# Varying a nanobody against an Asp23/Gls24 family protein

The target is an Asp23/Gls24 family envelope stress response protein from Chloroflexota, possibly just one domain of it.

Target sequence: MASTVFSKKGVGDGVRIEVQDNIALIDLHLIFKQDVNIREVSRNVQQNVTRAIQETVGMDVAEVNVHIEDIDYSNPV

Starting nanobody, numbered sequentially along the chain: QVQLVESGGGLVQAGGSLRLSCAASGIDLIGAARAWYRQDPGKQRALVARIMFGGSTTYDDSVKGRFTISRDNAKNTVHLQMNSLKPEDTAVYYCNAFRAFKRDQYWGQGTQVTVSS

Predicted complex (target, then binder):
């Protein structure tokens, strides 16, 4: 059974993806502006990343973790 | 503080149905893999059903076709629809949230399911 590591490339910093037996594990470290609805935006990001993996790469997604590193507009990209 | 709270257990006659629910509170575990386990006296907890965030499911062979796991990410709840119950399904059922990437998991306190003839 081949294991393929999906690169962090193409999404930017704070995204880690591990693939085990054609199943993706995704970890997102996000920085939000103080004026956003963090719960709603996080859920939308989780769903969009999952859809992209399923539709573009054709893998199942076991988990999508979101860690909110900071709520500040001044944080670097 | 993270909590998983099961509900929906109880006493039911063989051939009947129950719907177990598991609500998560505290930390947002919407992205986690979720599962139901059962525990028989003197044994380790055993997987009954698992649902990944992407929707794929896994079932123990003894419950395939009778039990259905589902999740509602907006409410951060997971359900186990238990149909065609048998006395052998009698056990304490625990819900579980698991994040392999974070190497953590969370358990509820359990709900008793008792199936009488």
């Amino acid at each position: 059974m081949a294991s393929t590591v999906f690169s962090k490339k193409g999404v930017g910093d704070g995204v880690r993806i591990e693939v085990q037996d054609n199943i993706a594990l995704i970890d997102l470290h996000l920085i939000f502006k103080q004026d956003v609805n963090i719960r709603e935006v996080s859920r939308n990001v989780q769903q969009n990343v999952t859809r992209a993996i399923q539709e573009t790469v054709g893998m199942d997604v076991a988990e999508v973790n979101v860690h909110i590193e900071d709520i500040d507009y001044s944080n670097p990209v | 503080q993270v909590q998983l709270v099961e509900s929906g257990g109880g006493l039911v006659q063989a051939g009947g149905s129950l719907r177990l629910s598991c609500a998560a509170s505290g930390i947002d575990l919407i992205g986690a893999a979720r599962a139901w386990y059962r525990q028989d006296p003197g044994k380790q907890r055993a997987l009954v059903a698992r649902i990944m965030f992407g929707g794929s499911t896994t079932y123990d062979d003894s419950v395939k076709g009778r039990f259905t796991i589902s999740r509602d990410n907006a409410k951060n709840t997971v359900h186990l629809q238990m149909n065609s119950l048998k006395p052998e399904d009698t056990a304490v059922y625990y819900c579980n949230a698991f994040r392999a990437f974070k190497r953590d998991q969370y358990w509820g306190q359990g709900t008793q399911v008792t199936v009488s003839s």

All structures and binding effects described here are computed, not measured.

## K102Y

Replacing K102 in the binder's CDR3 with tyrosine makes predicted affinity rise. The lysine forms a salt bridge with target D27 and lies against N65. Tyrosine trades the bridge for a hydrogen bond and packs against both residues, although neighbouring binder F101 loses touch with target I26. A broad ring with a polar tip may suit this strand surface better than a flexible charge. This variant becomes the reference, the best design so far.

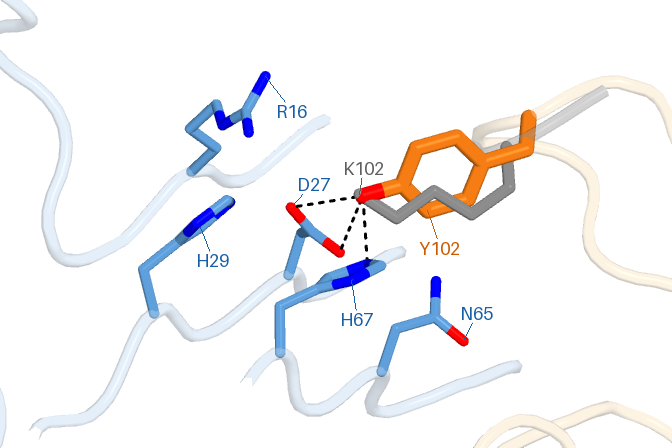
K102Y near target D27, N65 and H67, with the old side chain in gray, the new one in orange and target residues in blue. In every panel, a dashed line is a polar contact in that particular model; the text follows the consensus of the predictions, so the two can differ.

## F53L

With leucine at CDR2 position 53, the variant ranks much lower. The original phenylalanine rests on target helix residues Q46 and T50 and strand residues E63 and V64, while its backbone hydrogen-bonds to that of A62. The leucine variant cannot be placed reliably, so its contacts are unknown. Hydrophobicity alone seems insufficient here, and F53 stays.

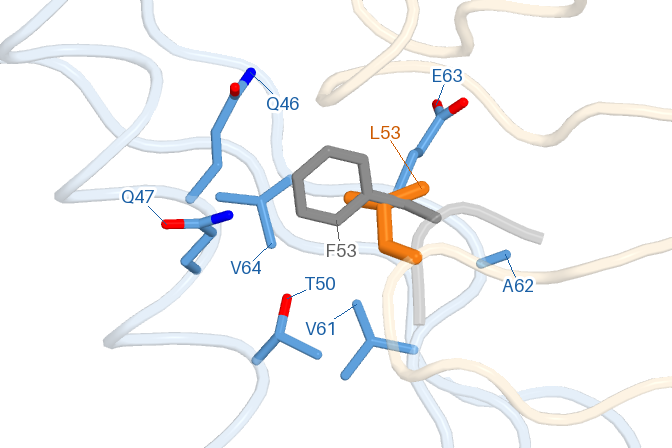
F53L beside target Q46, T50, A62, E63 and V64.

## F101R

This CDR3 replacement is predicted to be harmless, but no improvement. Phenylalanine covers target R16, E18, L25 and D27. Arginine gains a salt bridge to D27 and a hydrogen bond to the L25 backbone, but stops packing on E18 and L25 and brings its positive charge close to R16. These effects plausibly cancel, and the reference is unchanged.

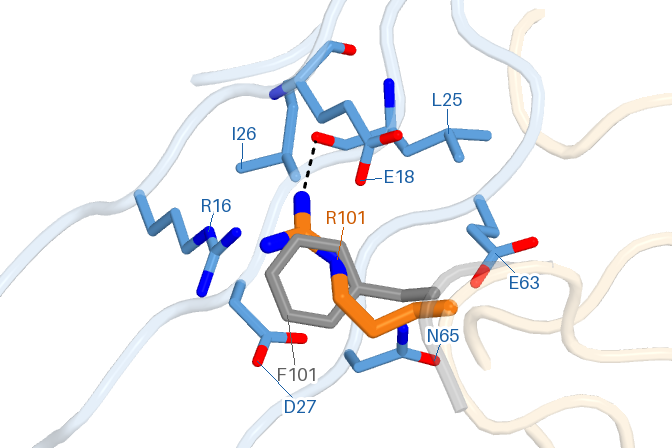
F101R among target R16, E18, L25 and D27.

## D28A+M52N

Together, these replacements are expected to reduce affinity sharply. In the reference, D28 in CDR1 only grazes target V66, whereas M52 in CDR2 nestles against I23, D60, V61 and A62. The variant has no trustworthy binding pose. Putting a short polar amide on that largely nonpolar patch is a plausible cause, but the two replacements cannot be separated. Neither is kept.

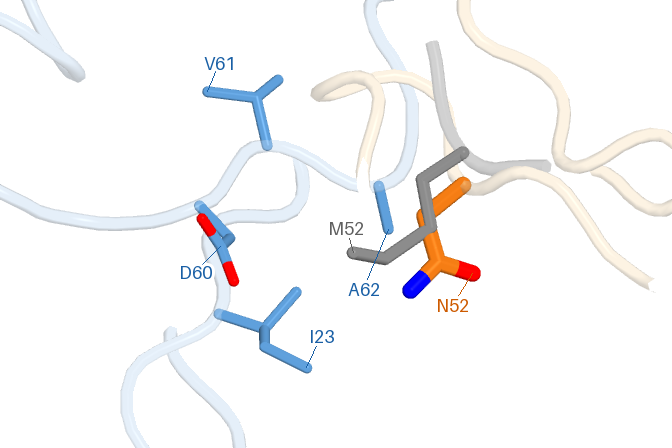
M52N near target I23, D60, V61 and A62, with the variant laid onto the earlier design's pose.

## I27Y

Tyrosine at CDR1 position 27 leaves predicted affinity about where it was. The isoleucine brushes target I38, R39 and S42, and the larger ring settles against I38. That extra packing brings no evident benefit, which suggests a peripheral position. The reference keeps I27.

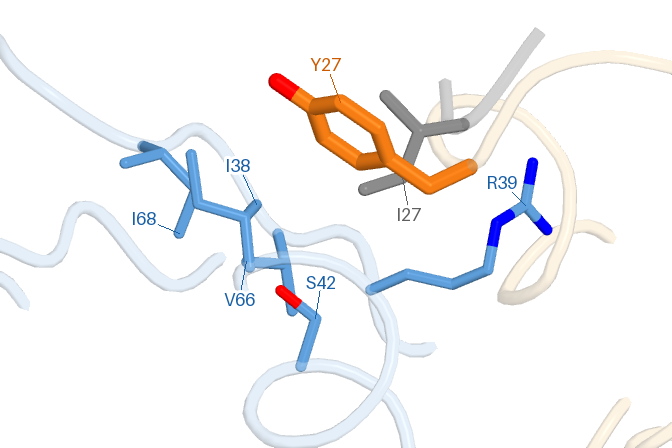
I27Y next to target I38, R39 and S42.

## A100H+Y102S

The modelled interaction gets weaker with this CDR3 pair. Histidine preserves the alanine's packing on target L25 and its backbone hydrogen bond to E63, and adds packing and a hydrogen bond with E18. Serine, however, makes no lasting contact where tyrosine engages D27 and N65. Between them, binder F101 loses its backbone bond to target E63. Losing the tyrosine may outweigh anything histidine offers, though neither replacement is tested alone. Both are dropped.

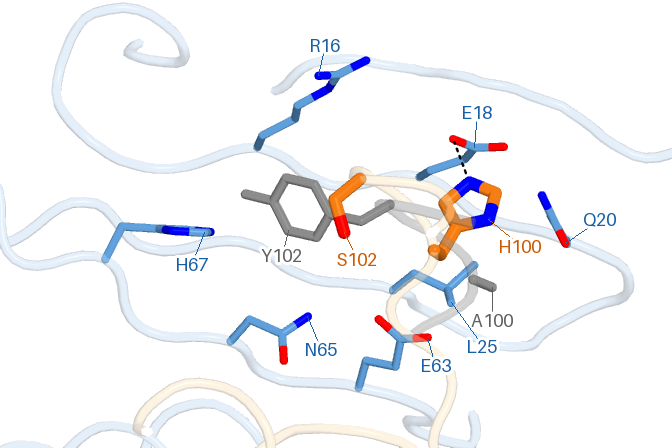
A100H+Y102S facing target E18, L25, E63 and N65.

## I30M

The CDR1 replacement I30M is predicted to be helpful. Isoleucine hardly reaches target Q46, while methionine packs against R39 and R43 on the helix. Binder I27 also picks up a contact with target I68. Arginine has a hydrocarbon stem beneath its charged tip, and a long, flexible methionine can probably lie along it more easily than a branched isoleucine. M30 joins Y102 in the reference.

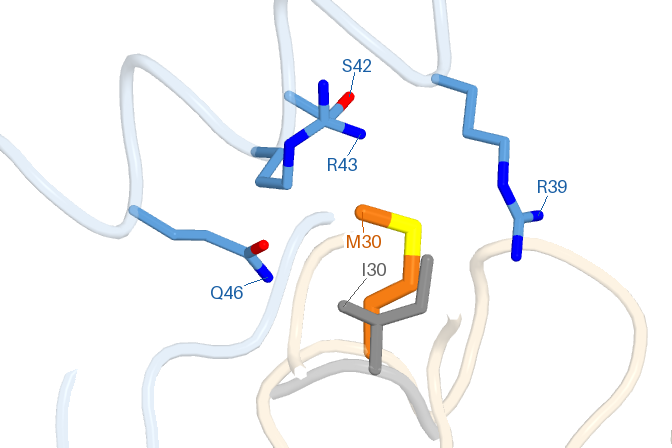
I30M alongside target R39, R43 and Q46.

## M52L+F53V

Predicted affinity falls when these CDR2 neighbours change together. Leucine retains the methionine's contacts with target I23 and A62 but loses V61. Valine gives up the ring's packing on Q46, T50 and V64, sitting instead against V61, A62 and E63 and adding a backbone hydrogen bond to V61.

Elsewhere, binder D28 gains a salt bridge to target R43, while binder I27 and M30 let go of target R39. The lost ring contacts may matter, but this pair alone cannot show which replacement is costly. The reference stands.

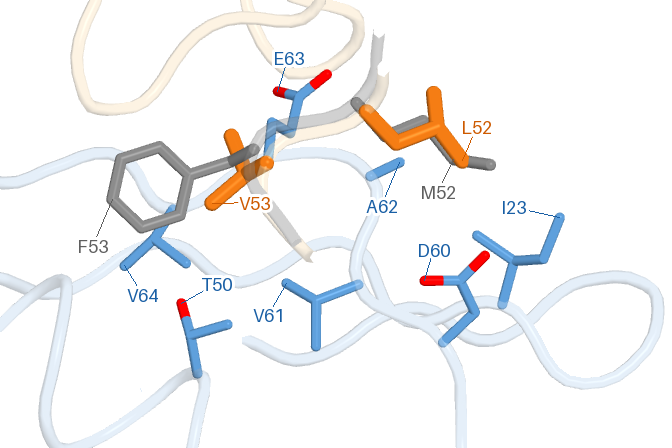
M52L+F53V around target I23, T50, V61, A62 and V64.

## R99N+F101R

This double replacement in CDR3 ranks lower. R99 packs on target N65, whereas asparagine hydrogen-bonds to E63 and N65. Arginine at 101 forms salt bridges with target E18 and D27, again close to the like-charged R16. The added polar contacts do not account for the decline. Since F101R alone was neutral in an earlier reference, R99N is the likelier culprit. Neither is carried forward.

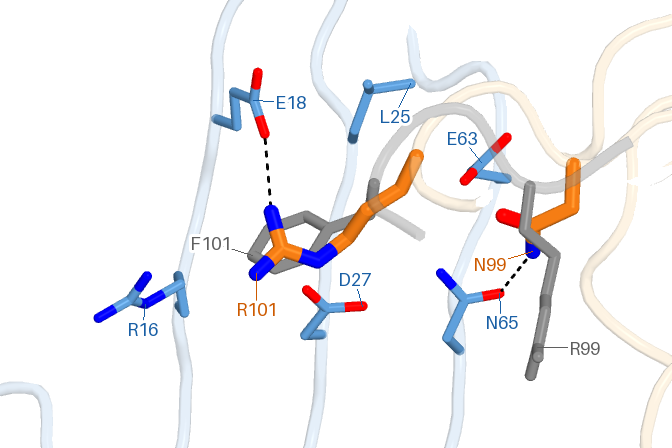
R99N+F101R near target R16, E18, D27, E63 and N65.

## A32K+M52L

With lysine at CDR1 position 32 and leucine at CDR2 position 52, the modelled interaction gets stronger. Like the alanine before it, K32 only skims target A62 and E63. L52 holds on to target I23 and A62 and releases V61.

The visible gains lie elsewhere. Binder D28 forms a salt bridge with target R43, and binder M30 leaves target R39 and packs on Q46 and Q47, while binder I27 loses its contacts with target R39 and I68. CDR1 may be settling more favorably along the helix, though neither replacement can take sole credit. Both enter the reference.

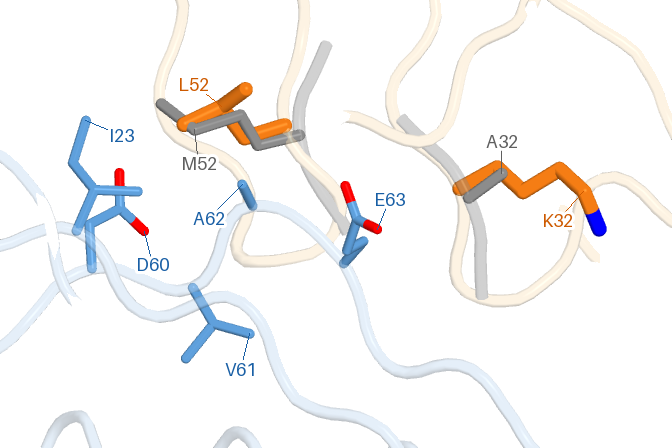
A32K+M52L by target I23, V61, A62 and E63.

## F53V

On its own, F53V is expected to reduce affinity. In the current reference, the ring spans target Q46 and V64. Valine instead touches T50, V61, A62 and E63 and adds a backbone hydrogen bond to V61, yet these contacts evidently fail to compensate. The ring's fit between helix and strand seems more valuable, which could also explain the result for M52L+F53V. Phenylalanine remains.

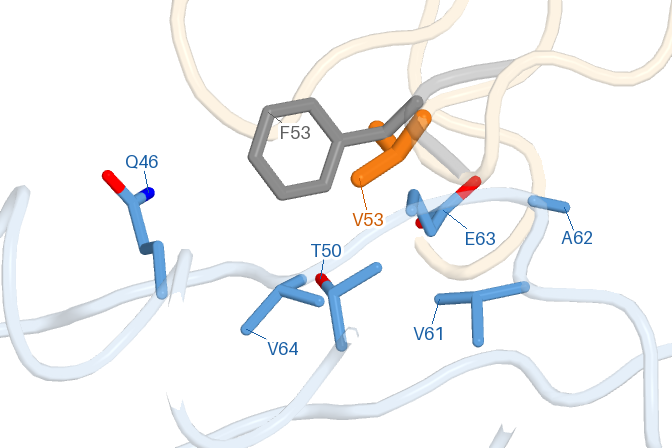
F53V amid target Q46, T50, V61, A62 and V64.

## F101R

Made in the updated reference, F101R ranks about the same. Arginine exchanges the ring's packing on target R16, E18, L25 and D27 for salt bridges with E18 and D27, and the backbone bond to E63 survives. This mixed patch appears to accept either aromatic coverage or charge pairing. With nothing gained, F101 is retained.

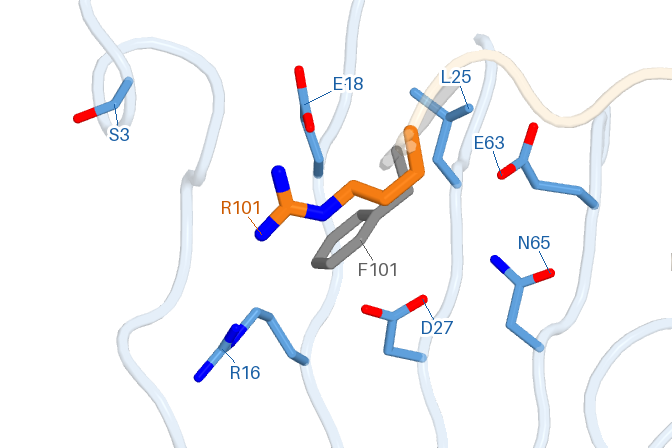
F101R opposite target R16, E18, L25 and D27.

## L52Y

Predicted affinity holds steady with tyrosine at CDR2 position 52. It packs on target I23 and A62 just as leucine does, and its hydroxyl finds no hydrogen-bond partner on the target. The patch seems to accommodate bulky side chains of different shapes without rewarding extra size. L52 stays in the reference.

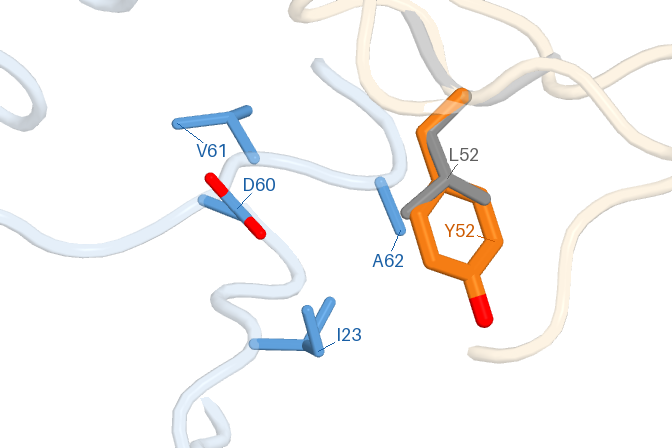
L52Y against target I23 and A62.

## F98L

Leucine at CDR3 position 98 is predicted to be very harmful. Both side chains make only glancing contact with target E63, so direct interactions do not explain the drop. Further along the loop, though, binder F101 loses its backbone bond to target E63, and binder Y102 stops packing on target D27. Binder M30 also slips off target Q46. F98 may brace the binding loops from within the nanobody, and it is kept.

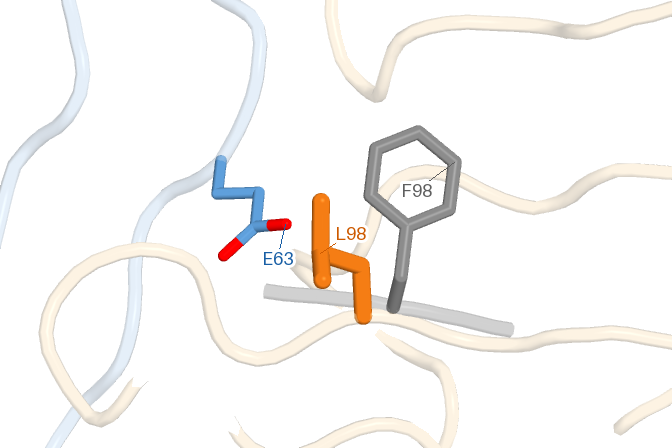
F98L near target E63.

## F53W

Enlarging the CDR2 ring to tryptophan makes predicted affinity fall. It maintains the phenylalanine's packing on target Q46 and V64 and the backbone bond to A62, and adds packing and a hydrogen bond with T50. Binder M30, however, loses target Q46, perhaps because the bigger ring disturbs the fit around their shared partner. With leucine and valine also ranking lower, this site seems selective for shape. The replacement is discarded.

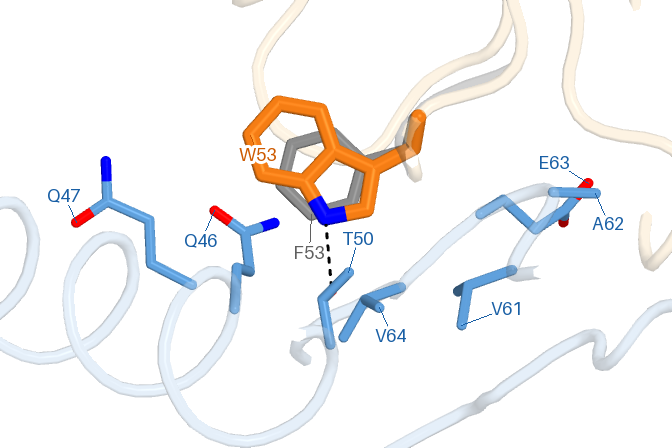
F53W between target Q46, T50 and V64.

## S56N

The modelled interaction is essentially unchanged by asparagine at CDR2 position 56. Both serine and asparagine lie against target D60 and hydrogen-bond to it. Either small donor appears adequate for this acidic loop residue, so the reference keeps serine.

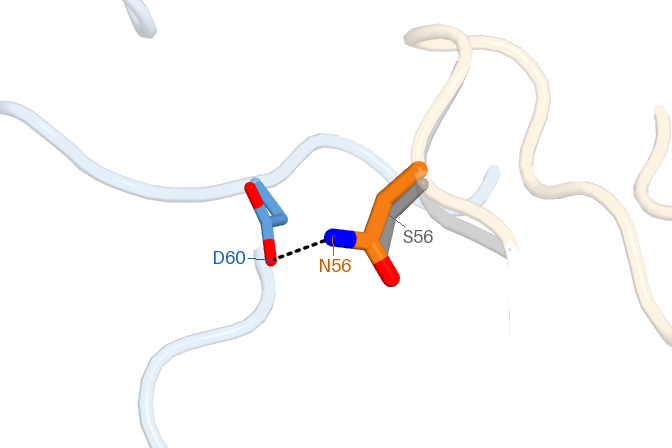
S56N beside target D60.

## F53V+R99N

Combining these CDR2 and CDR3 replacements gives a variant that ranks far lower. Valine again abandons target Q46 and V64 for T50, V61, A62 and E63. Asparagine hydrogen-bonds to target N65, where R99 lightly touches E63, N65 and H67, and adjacent binder A100 loses its packing on target L25.

The drop exceeds that of F53V alone in the same reference, suggesting that R99N adds a cost of its own, perhaps by altering the shape of CDR3. Neither replacement is adopted.

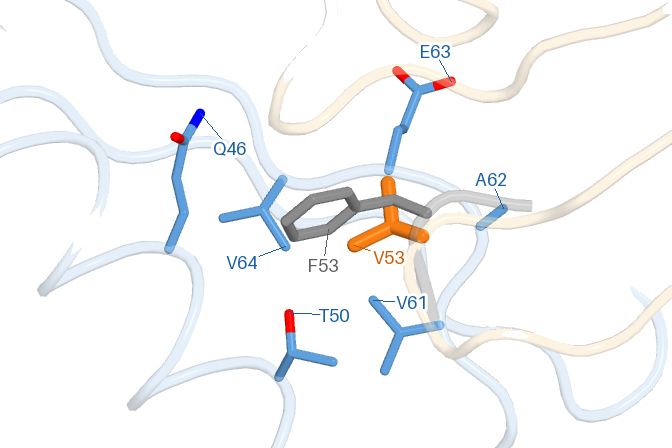
F53V, from the double variant, near target Q46, T50, V61 and V64.

## K32P

Proline at CDR1 position 32 is predicted to be harmful. Like lysine, it makes only marginal contact with target A62 and E63. But binder D28 loses its salt bridge to target R43, and binder M30 comes away from target Q46 and Q47, the very contacts gained with A32K+M52L. Proline restricts the backbone and lacks an amide hydrogen, so it may keep CDR1 from adopting that arrangement. K32 stays.

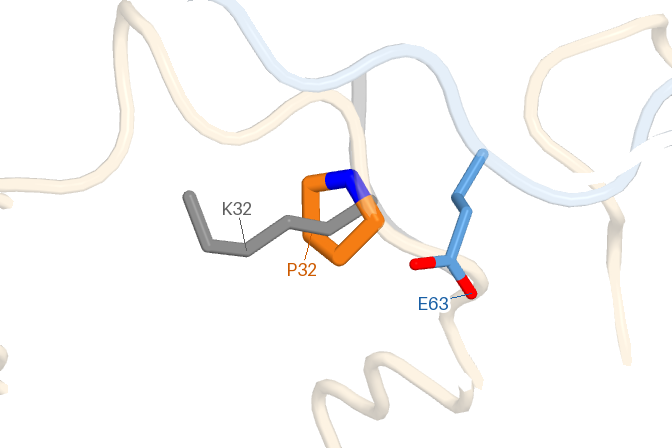
K32P close to target E63.

## The best design and what this target wants

The best design carries I30M+A32K+M52L+K102Y. It ranks far higher than the starting nanobody, and its interface is predicted with moderate confidence.

Final sequence: QVQLVESGGGLVQAGGSLRLSCAASGIDLMGKARAWYRQDPGKQRALVARILFGGSTTYDDSVKGRFTISRDNAKNTVHLQMNSLKPEDTAVYYCNAFRAFYRDQYWGQGTQVTVSS

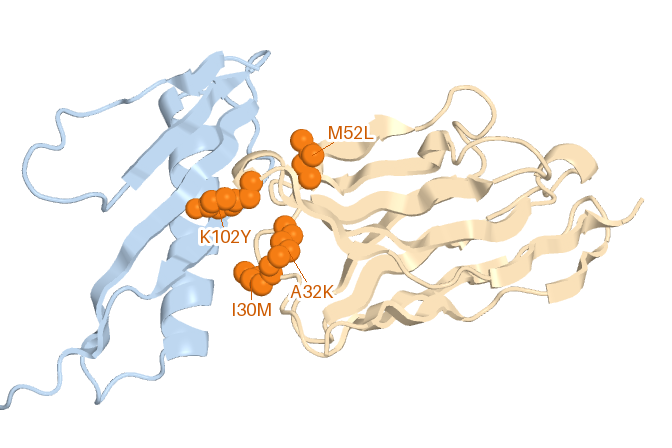
The whole final complex, with the target in pale blue, the binder in pale orange and side chains that differ from the start as orange spheres.

The predictions favor a binder that grips the target's helix and strands together. Backbone hydrogen bonds link binder G31, F53 and G54 to target V64, A62 and V61, respectively, and binder A100 and F101 to target E63. Binder F53 spans target Q46 and V64, and phenylalanine outranks every alternative tried there. Along the helix, the models favor a long, flexible methionine at binder position 30 against target R43, Q46 and Q47, with binder D28 supplying an acidic partner for target R43.

On the strands, tyrosine is preferred at binder position 102, where it finally packs on and hydrogen-bonds to target D27 and H67. Other binder positions allow more choice: 101 takes phenylalanine or arginine near target E18 and D27, 52 takes a bulky side chain such as leucine or tyrosine over target I23 and A62, and 56 takes a small hydrogen-bond donor for target D60.

The predictions argue against leucine, valine or tryptophan at binder position 53, leucine at 98, proline at 32 and probably asparagine at 99. Asparagine at 52 and serine at 102 are suspect too, though each is seen only in a pair. Extra hydrogen bonds or salt bridges do not reliably raise predicted affinity, and binder residues with little target contact can still matter, probably by holding the loops in shape.